# Mutations in a nanobody designed against a NUDIX domain-containing protein

The target was a NUDIX domain-containing protein from Hyphomicrobiales.

Target sequence: MTTFGNKAQTNIPILAAGGVVLRGRKKPLVAVVQLRQQKTWVLPKGKLHKKETAVAAAKREAIEETGRDVVVYEYLGQISYVSGSSPKIAKFWRMEAHGKPRKLMSDVQSVKWLPLNKAVAKLSRPRERKFLQRVGPKALAAAERDSTRTSRLGRFFSRIASRVSLLRFWRYLLLI

Starting nanobody, numbered sequentially rather than by an antibody scheme: EVQLVESGGGLVQAGGSLRLSCVASGIIPRYNDMAWYRQPPGNERDWVATIGETDTLYADSVKGRFTVSRDNAKNTLYLQMNSLEPEDTATYYCWDVDLRIWGQGTLVTVSS

Modelled complex:
């Protein structure tokens, strides 16, 4: 038989990486993406490129599949199971999406942003539903803590930026 | 650079037990998956078991007989092999799934 799918390749675990991608400050919404071919709803994830770390792949896939830039936070866990004679592993990080959506450039047909319980219900794959149910509350709690810190820092920096903007505005007027 | 070194291989009679160890030379993050593979004489490398932070998976041929475990404080992966059969004869390799590095291997021979 030909060496297509060499045994060494088929025996190595298939490693994928992705994100529990949150958007919004007070009641974060969770990204779920619809795959174009099978129309299934899944968490954003994909296989690692050659020499790519799992966390780098997770970030890249989240950006590609949600169409938004993301900041990566802590590792949340993984989904693992046996398929045929090979283990399959998908690792997930908590992420926060920012900015305006861009055109989807991958095999994703659609993105939805849902409250945690609705995101769990929307996922087509039982293993992903169980995973998100298990880690989602922790991810939301962590995001709320970060949002509280950011809001305090943001108000502090906004007051500083307003003073600097006023100084630049007055300097501009003096030059006229 | 992390290096993996297996030990504990040897000759054992069918029905016997053996415990393999795989020591890492550096810190392995807790969320890295570690795996055991084996290569029977004249054959390809086959998956045996994988251990992650919370999950373990076993090949059907070893379920109930082999137990994988890890001690993160010692950077050590273990494979407890019980009820050994001649078909378990192989060189056993440690593999870090995330770093994609192999150990050197340790030979296990199960005599009939």
């Amino acid at each position: 038989m030909t060496t297509f799918g060499n045994k060494a390749q088929t025996n190595i675990p298939i490693l994928a990486a992705g994100g529990v991608v949150l958007r919004g400050r007070k009641k974060p919404l969770v990204a779920v993406v619809q795959l174009r071919q099978q129309k299934t709803w899944v968490l954003p994830k994909g296989k690692l490129h050659k020499k790519e770390t799992a966390v780098a792949a997770a970030k890249r896939e989240a950006i590609e599949e949600t169409g938004r830039d993301v900041v990566v936070y802590e590792y949340l866990g993984q989904i693992s199971y046996v398929s045929g004679s090979s283990p399959k592993i998908a690792k997930f990080w908590r992420m926060e999406a920012h900015g305006k959506p861009r055109k989807l450039m991958s095999d994703v047909q659609s993105v939805k942003w849902l409250p945690l319980n609705k995101a769990v219900a929307k996922l087509s794959r039982p293993r992903e539903r169980k995973f998100l149910q298990r880690v989602g509350p922790k991810a939301l709690a962590a995001a709320e803590r970060d949002s509280t810190r950011t809001s305090r820092l943001g108000r502090f920096f906004s007051r500083i930026a307003s003073r600097v903007s006023l100084l630049r505005f007055w300097r501009y007027l003096l030059l006229i | 650079e992390v290096q993996l070194v297996e030990s504990g291989g040897g000759l054992v009679q069918a029905g016997g037990s053996l415990r393999l160890s795989c020591v890492a030379s550096g810190i392995i993050p807790r969320y890295n998956d570690m795996a055991w593979y084996r290569q029977p004489p004249g054959n390809e490398r086959d998956w045996v078991a994988t251990i992650g932070e919370t999950d373990t998976l076993y090949a059907d041929s070893v379920k109930g007989r082999f137990t994988v475990s890890r001690d993160n404080a010692k950077n050590t992966l273990y494979l407890q092999m019980n009820s050994l059969e001649p078909e378990d004869t192989a060189t056993y390799y440690c593999w870090d799934v995330d770093l994609r590095i192999w150990g050197q291997g340790t030979l296990v021979t199960v005599s009939s």

All structures and effects on binding described here were computed, and none was measured.

## L57G

For L57G, the predicted verdict was a large loss against the starting design. The binder's L57, in CDR2, had rested against target S80, Y81 and V82, and with glycine no reliable complex emerged. Removing the side chain probably stripped this strand of its hydrophobic cover and made the binder's backbone more flexible.

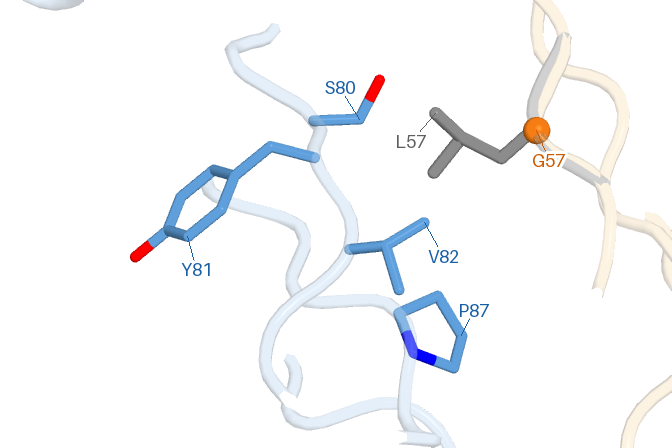
L57G, with the variant laid onto the earlier pose beside target S80, Y81, V82 and P87 (in close-ups, the old side chain is gray, the new one orange and target residues blue). Each close-up shows one of several predicted models, with close polar atoms joined by dashes; some don't hold up in repeat predictions, and the text doesn't count them.

## Y31N

The modelled interaction suffered greatly with Y31N. In CDR1, the binder's Y31 had packed against target Y75 and made a backbone hydrogen bond to target K91. The asparagine variant found no dependable placement, perhaps because a small amide could not replace the tyrosine side chain.

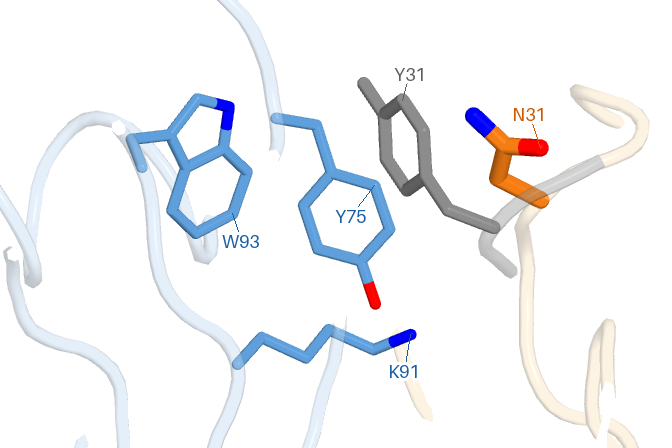
Y31N, with target Y75, K91 and W93.

## D98E

D98E was predicted to be unfavorable. Glutamate kept the salt bridge from this CDR3 position to target K91, but binder L57 lost contact with target V82, and binder R100 lost its hydrogen bond to the backbone of target E52. The longer side chain may have shifted the binder in reaching the lysine, and the starting design was retained.

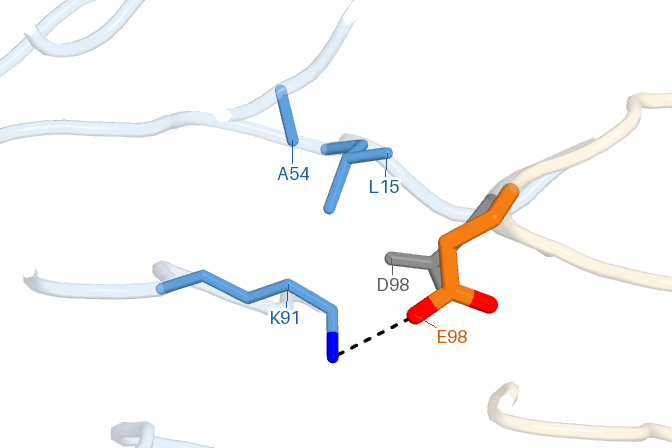
D98E, with target L15, A54 and K91.

## R100F

With R100F, binding was expected to fall far below that of the best design so far. The binder's R100, in CDR3, had hydrogen-bonded to the backbone of target E52, whereas the variant could not be placed with confidence. Phenylalanine has no side-chain donor, which probably made it a poor partner for this polar loop.

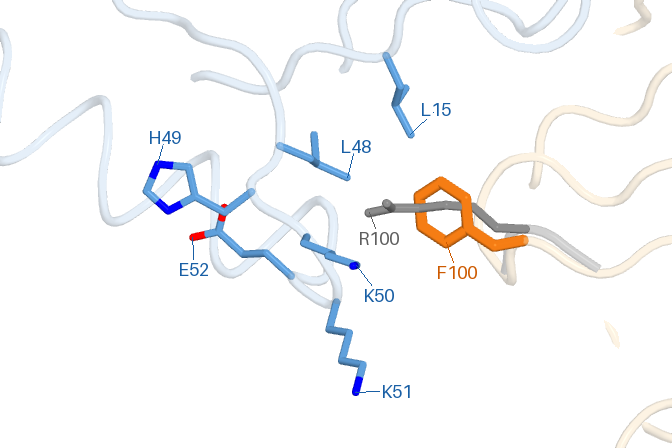
R100F, with the variant laid onto the earlier pose beside target L48, H49, K50, K51 and E52.

## D33N

D33N was predicted to enhance affinity greatly, and it became the best design so far. Like aspartate, asparagine at this CDR1 position hydrogen-bonded to target Q78 and packed against target I89. The salt bridge to target K91 disappeared, while binder L57 gained contact with target P87. Since binder D98 already paired with K91, a second carboxylate may have cost more to bury than it returned.

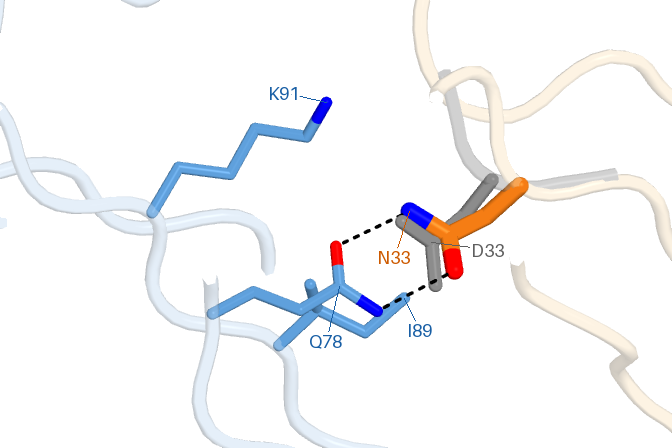
D33N, with target Q78, I89 and K91.

## D55F

The D55F candidate was predicted to bind far less tightly than the D33N design. The binder's D55, in CDR2, had formed hydrogen bonds with target Q78 and S80. Phenylalanine merely lay against S80, and binder L57 lost target P87. Nonpolar contact apparently could not compensate for leaving these polar groups without their partner.

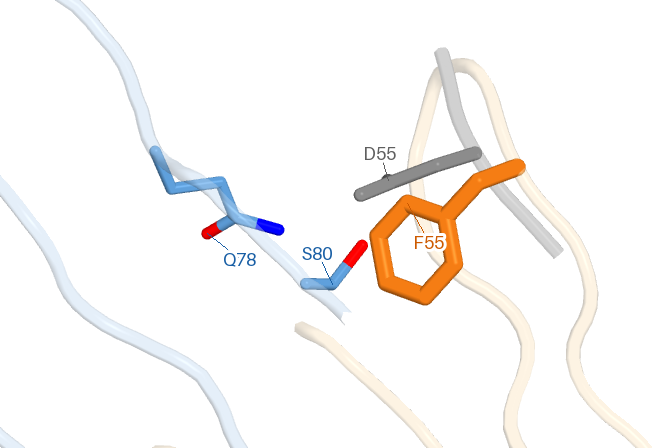
D55F, with target Q78 and S80.

## G52H

The computed verdict on G52H was a large loss. The binder's G52, in CDR2, had only grazed target Q78, yet histidine left no credible binding arrangement. The slight contact may have reflected a narrow gap with no room for a ring.

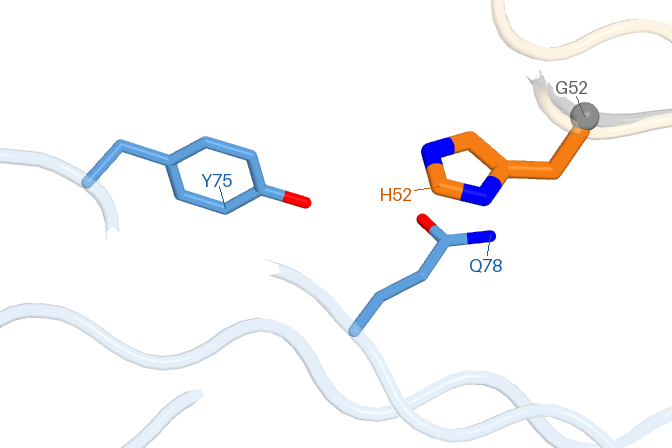
G52H, with the variant laid onto the earlier pose beside target Y75 and Q78.

## D98Y

The predicted interaction suffered severely with D98Y. The binder's D98 had both packed against target K91 and formed a salt bridge with it, and the tyrosine variant gave no reliable complex. With position 33 already neutral, this mutation removed the lysine's remaining acidic partner, a likely cause alongside the added bulk.

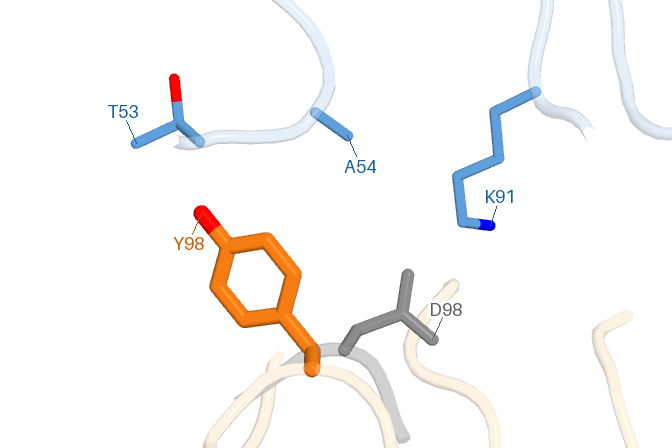
D98Y, with target T53, A54 and K91.

## L57V

L57V was computed to be strongly unfavorable. The binder's leucine had by then covered target S80, Y81, V82 and P87, but valine, like glycine, yielded no trustworthy pose. Hydrophobic character alone thus seemed insufficient, and the shorter, β-branched side chain probably lacked the reach to span this surface.

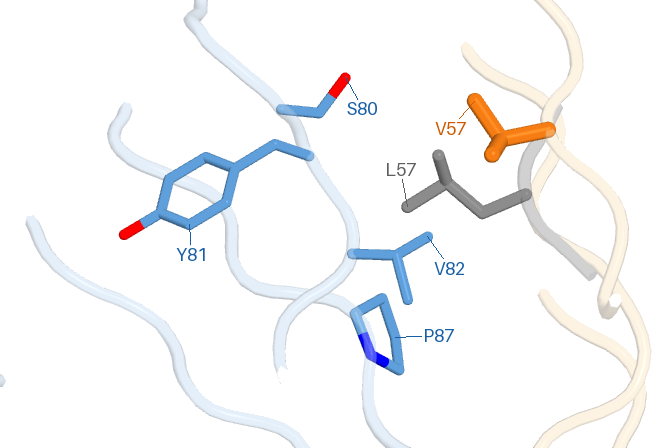
L57V, with target S80, Y81, V82 and P87.

## Y31F

With Y31F, binding was expected to drop sharply relative to the best design so far. Phenylalanine kept neither the packing against target Y75 nor the backbone hydrogen bond to target K91, and made no other lasting contact. Binder D55 also lost its hydrogen bond to target S80, and binder L57 lost target P87. The contacts did not explain why removing only a hydroxyl mattered so much.

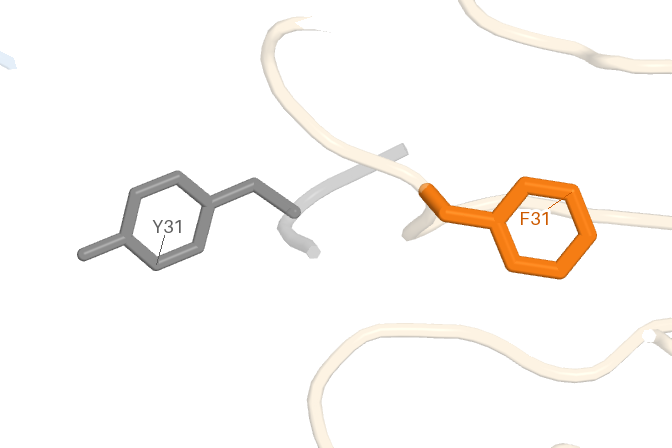
Y31F, with the old binder laid onto the new pose and no target residue close enough to be drawn.

## R100K

R100K was predicted to reduce affinity. In the D33N design, the binder's arginine had packed against target L48, whereas lysine only brushed target H49 and E52. Positive charge was apparently not enough. Together with R100F, this suggested that the loop suited arginine's combination of length and a flat, hydrogen-bonding tip.

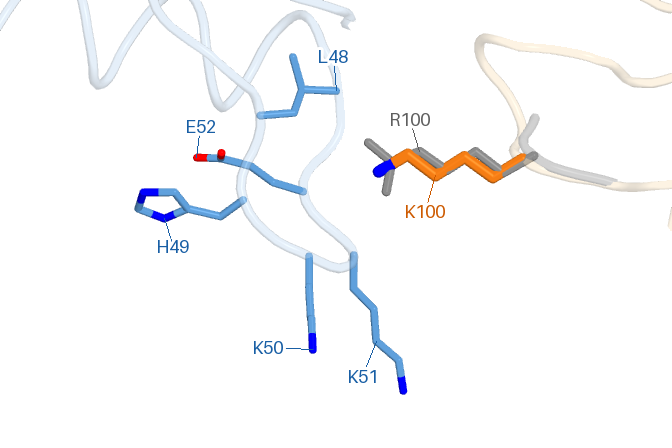
R100K, with target L48, H49, K50, K51 and E52.

## D98E in the presence of D33N

This candidate was predicted to bind more tightly than D33N alone, and it became the best design so far. Glutamate preserved the packing and salt bridge with target K91 and also reached target L15, as did the neighboring binder V97.

The same mutation had been unfavorable in the starting design, so its effect depended on position 33. Once binder D33 no longer shared the lysine, the longer acid may have been free to settle into a better position.

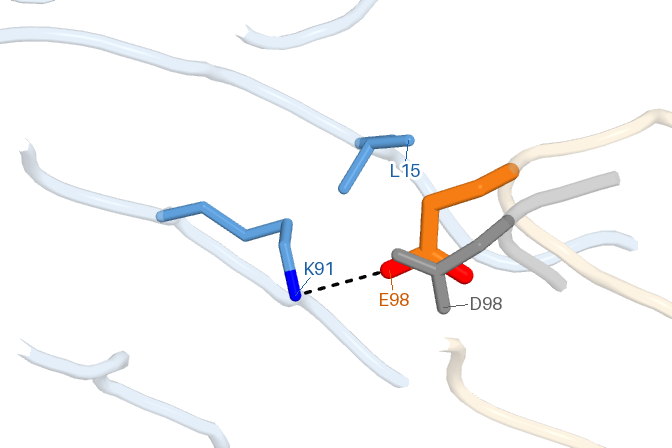
D98E, with target L15 and K91.

## G52A

The predicted verdict on G52A was roughly neutral, and the mutation was not carried forward. Alanine skimmed target Q78 as glycine had, although binder L57 lost target P87 and binder E98 lost target L15. The gap seemed to tolerate a methyl group without rewarding it.

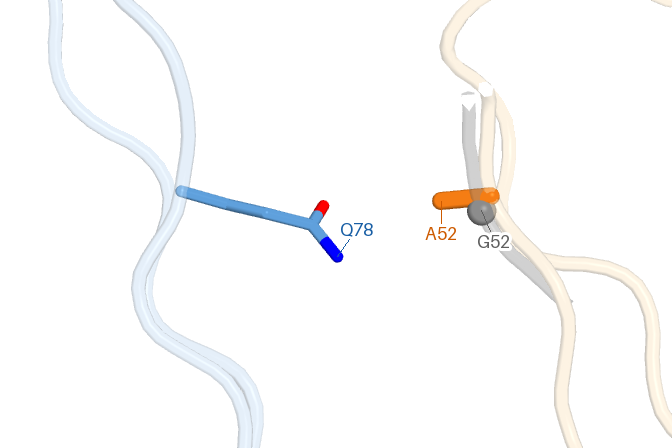
G52A, with target Q78.

## G52E

The modelled interaction suffered heavily with G52E. Where the binder's glycine had made only marginal contact with target Q78, glutamate left the complex without a convincing pose. Since alanine was tolerated and histidine was not, size was the simplest explanation, though a charge near binder D55 may have contributed.

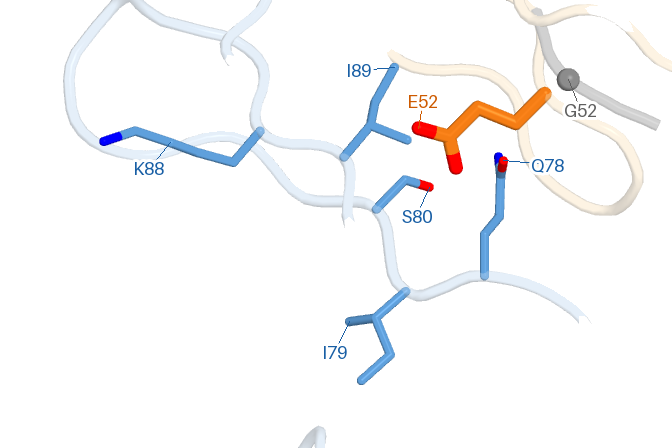
G52E, with the variant laid onto the earlier pose beside target Q78, I79, S80, K88 and I89.

## V97F

V97F was predicted to be favorable and was kept. In CDR3, the binder's valine had packed against target P13 and L15, and phenylalanine extended this contact to target I89. In the binder's framework, W47 gained target S86, while Y37 lost both its packing against target N11 and its hydrogen bond to that residue's backbone. Fuller coverage of the hydrophobic patch probably outweighed these losses.

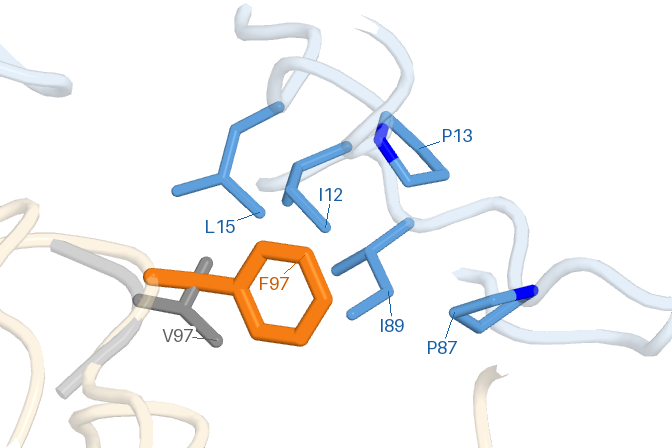
V97F, with target I12, P13, L15, P87 and I89.

## The final design

The best design overall combined D33N, D98E and V97F. Its interface was modelled with confidence, and it was predicted to bind far better than the starting nanobody.

Final sequence: EVQLVESGGGLVQAGGSLRLSCVASGIIPRYNNMAWYRQPPGNERDWVATIGETDTLYADSVKGRFTVSRDNAKNTLYLQMNSLEPEDTATYYCWDFELRIWGQGTLVTVSS

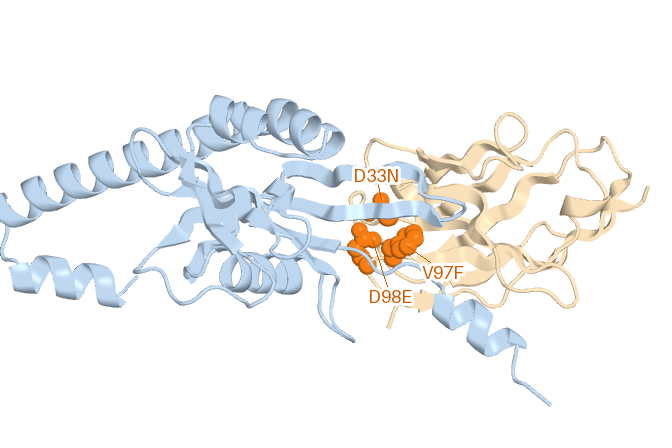
The whole final complex, with the target pale blue, the binder pale orange and the side chains that differ from the start as orange spheres.

## What the predictions favored against this target

The predictions favored hydrophobic cover on two target surfaces. Binder F97 suited the patch formed by target P13, L15 and I89, while binder L57 spanned target S80, Y81, V82 and P87. Binder W47 lay against target V82, S86 and P87, and binder W95 against target I12, although neither tryptophan was varied.

The polar sites called for specific partners. Target K91 was best served by a single acid at binder position 98, with glutamate preferred only once position 33 was asparagine. Target Q78 and S80 favored the hydrogen bonds of binder D55, with binder N33 also engaging Q78. Arginine at binder position 100 packed against target L48 and hydrogen-bonded to the backbone of target H49 and E52. Tyrosine was preferred at binder position 31, although only its backbone hydrogen bond to target K91 remained in the final model.

On the binder, the predictions argued against shortening L57, replacing Y31 or R100 even with similar residues, placing aromatic rings at positions 55 or 98, and putting side chains much larger than alanine's at position 52.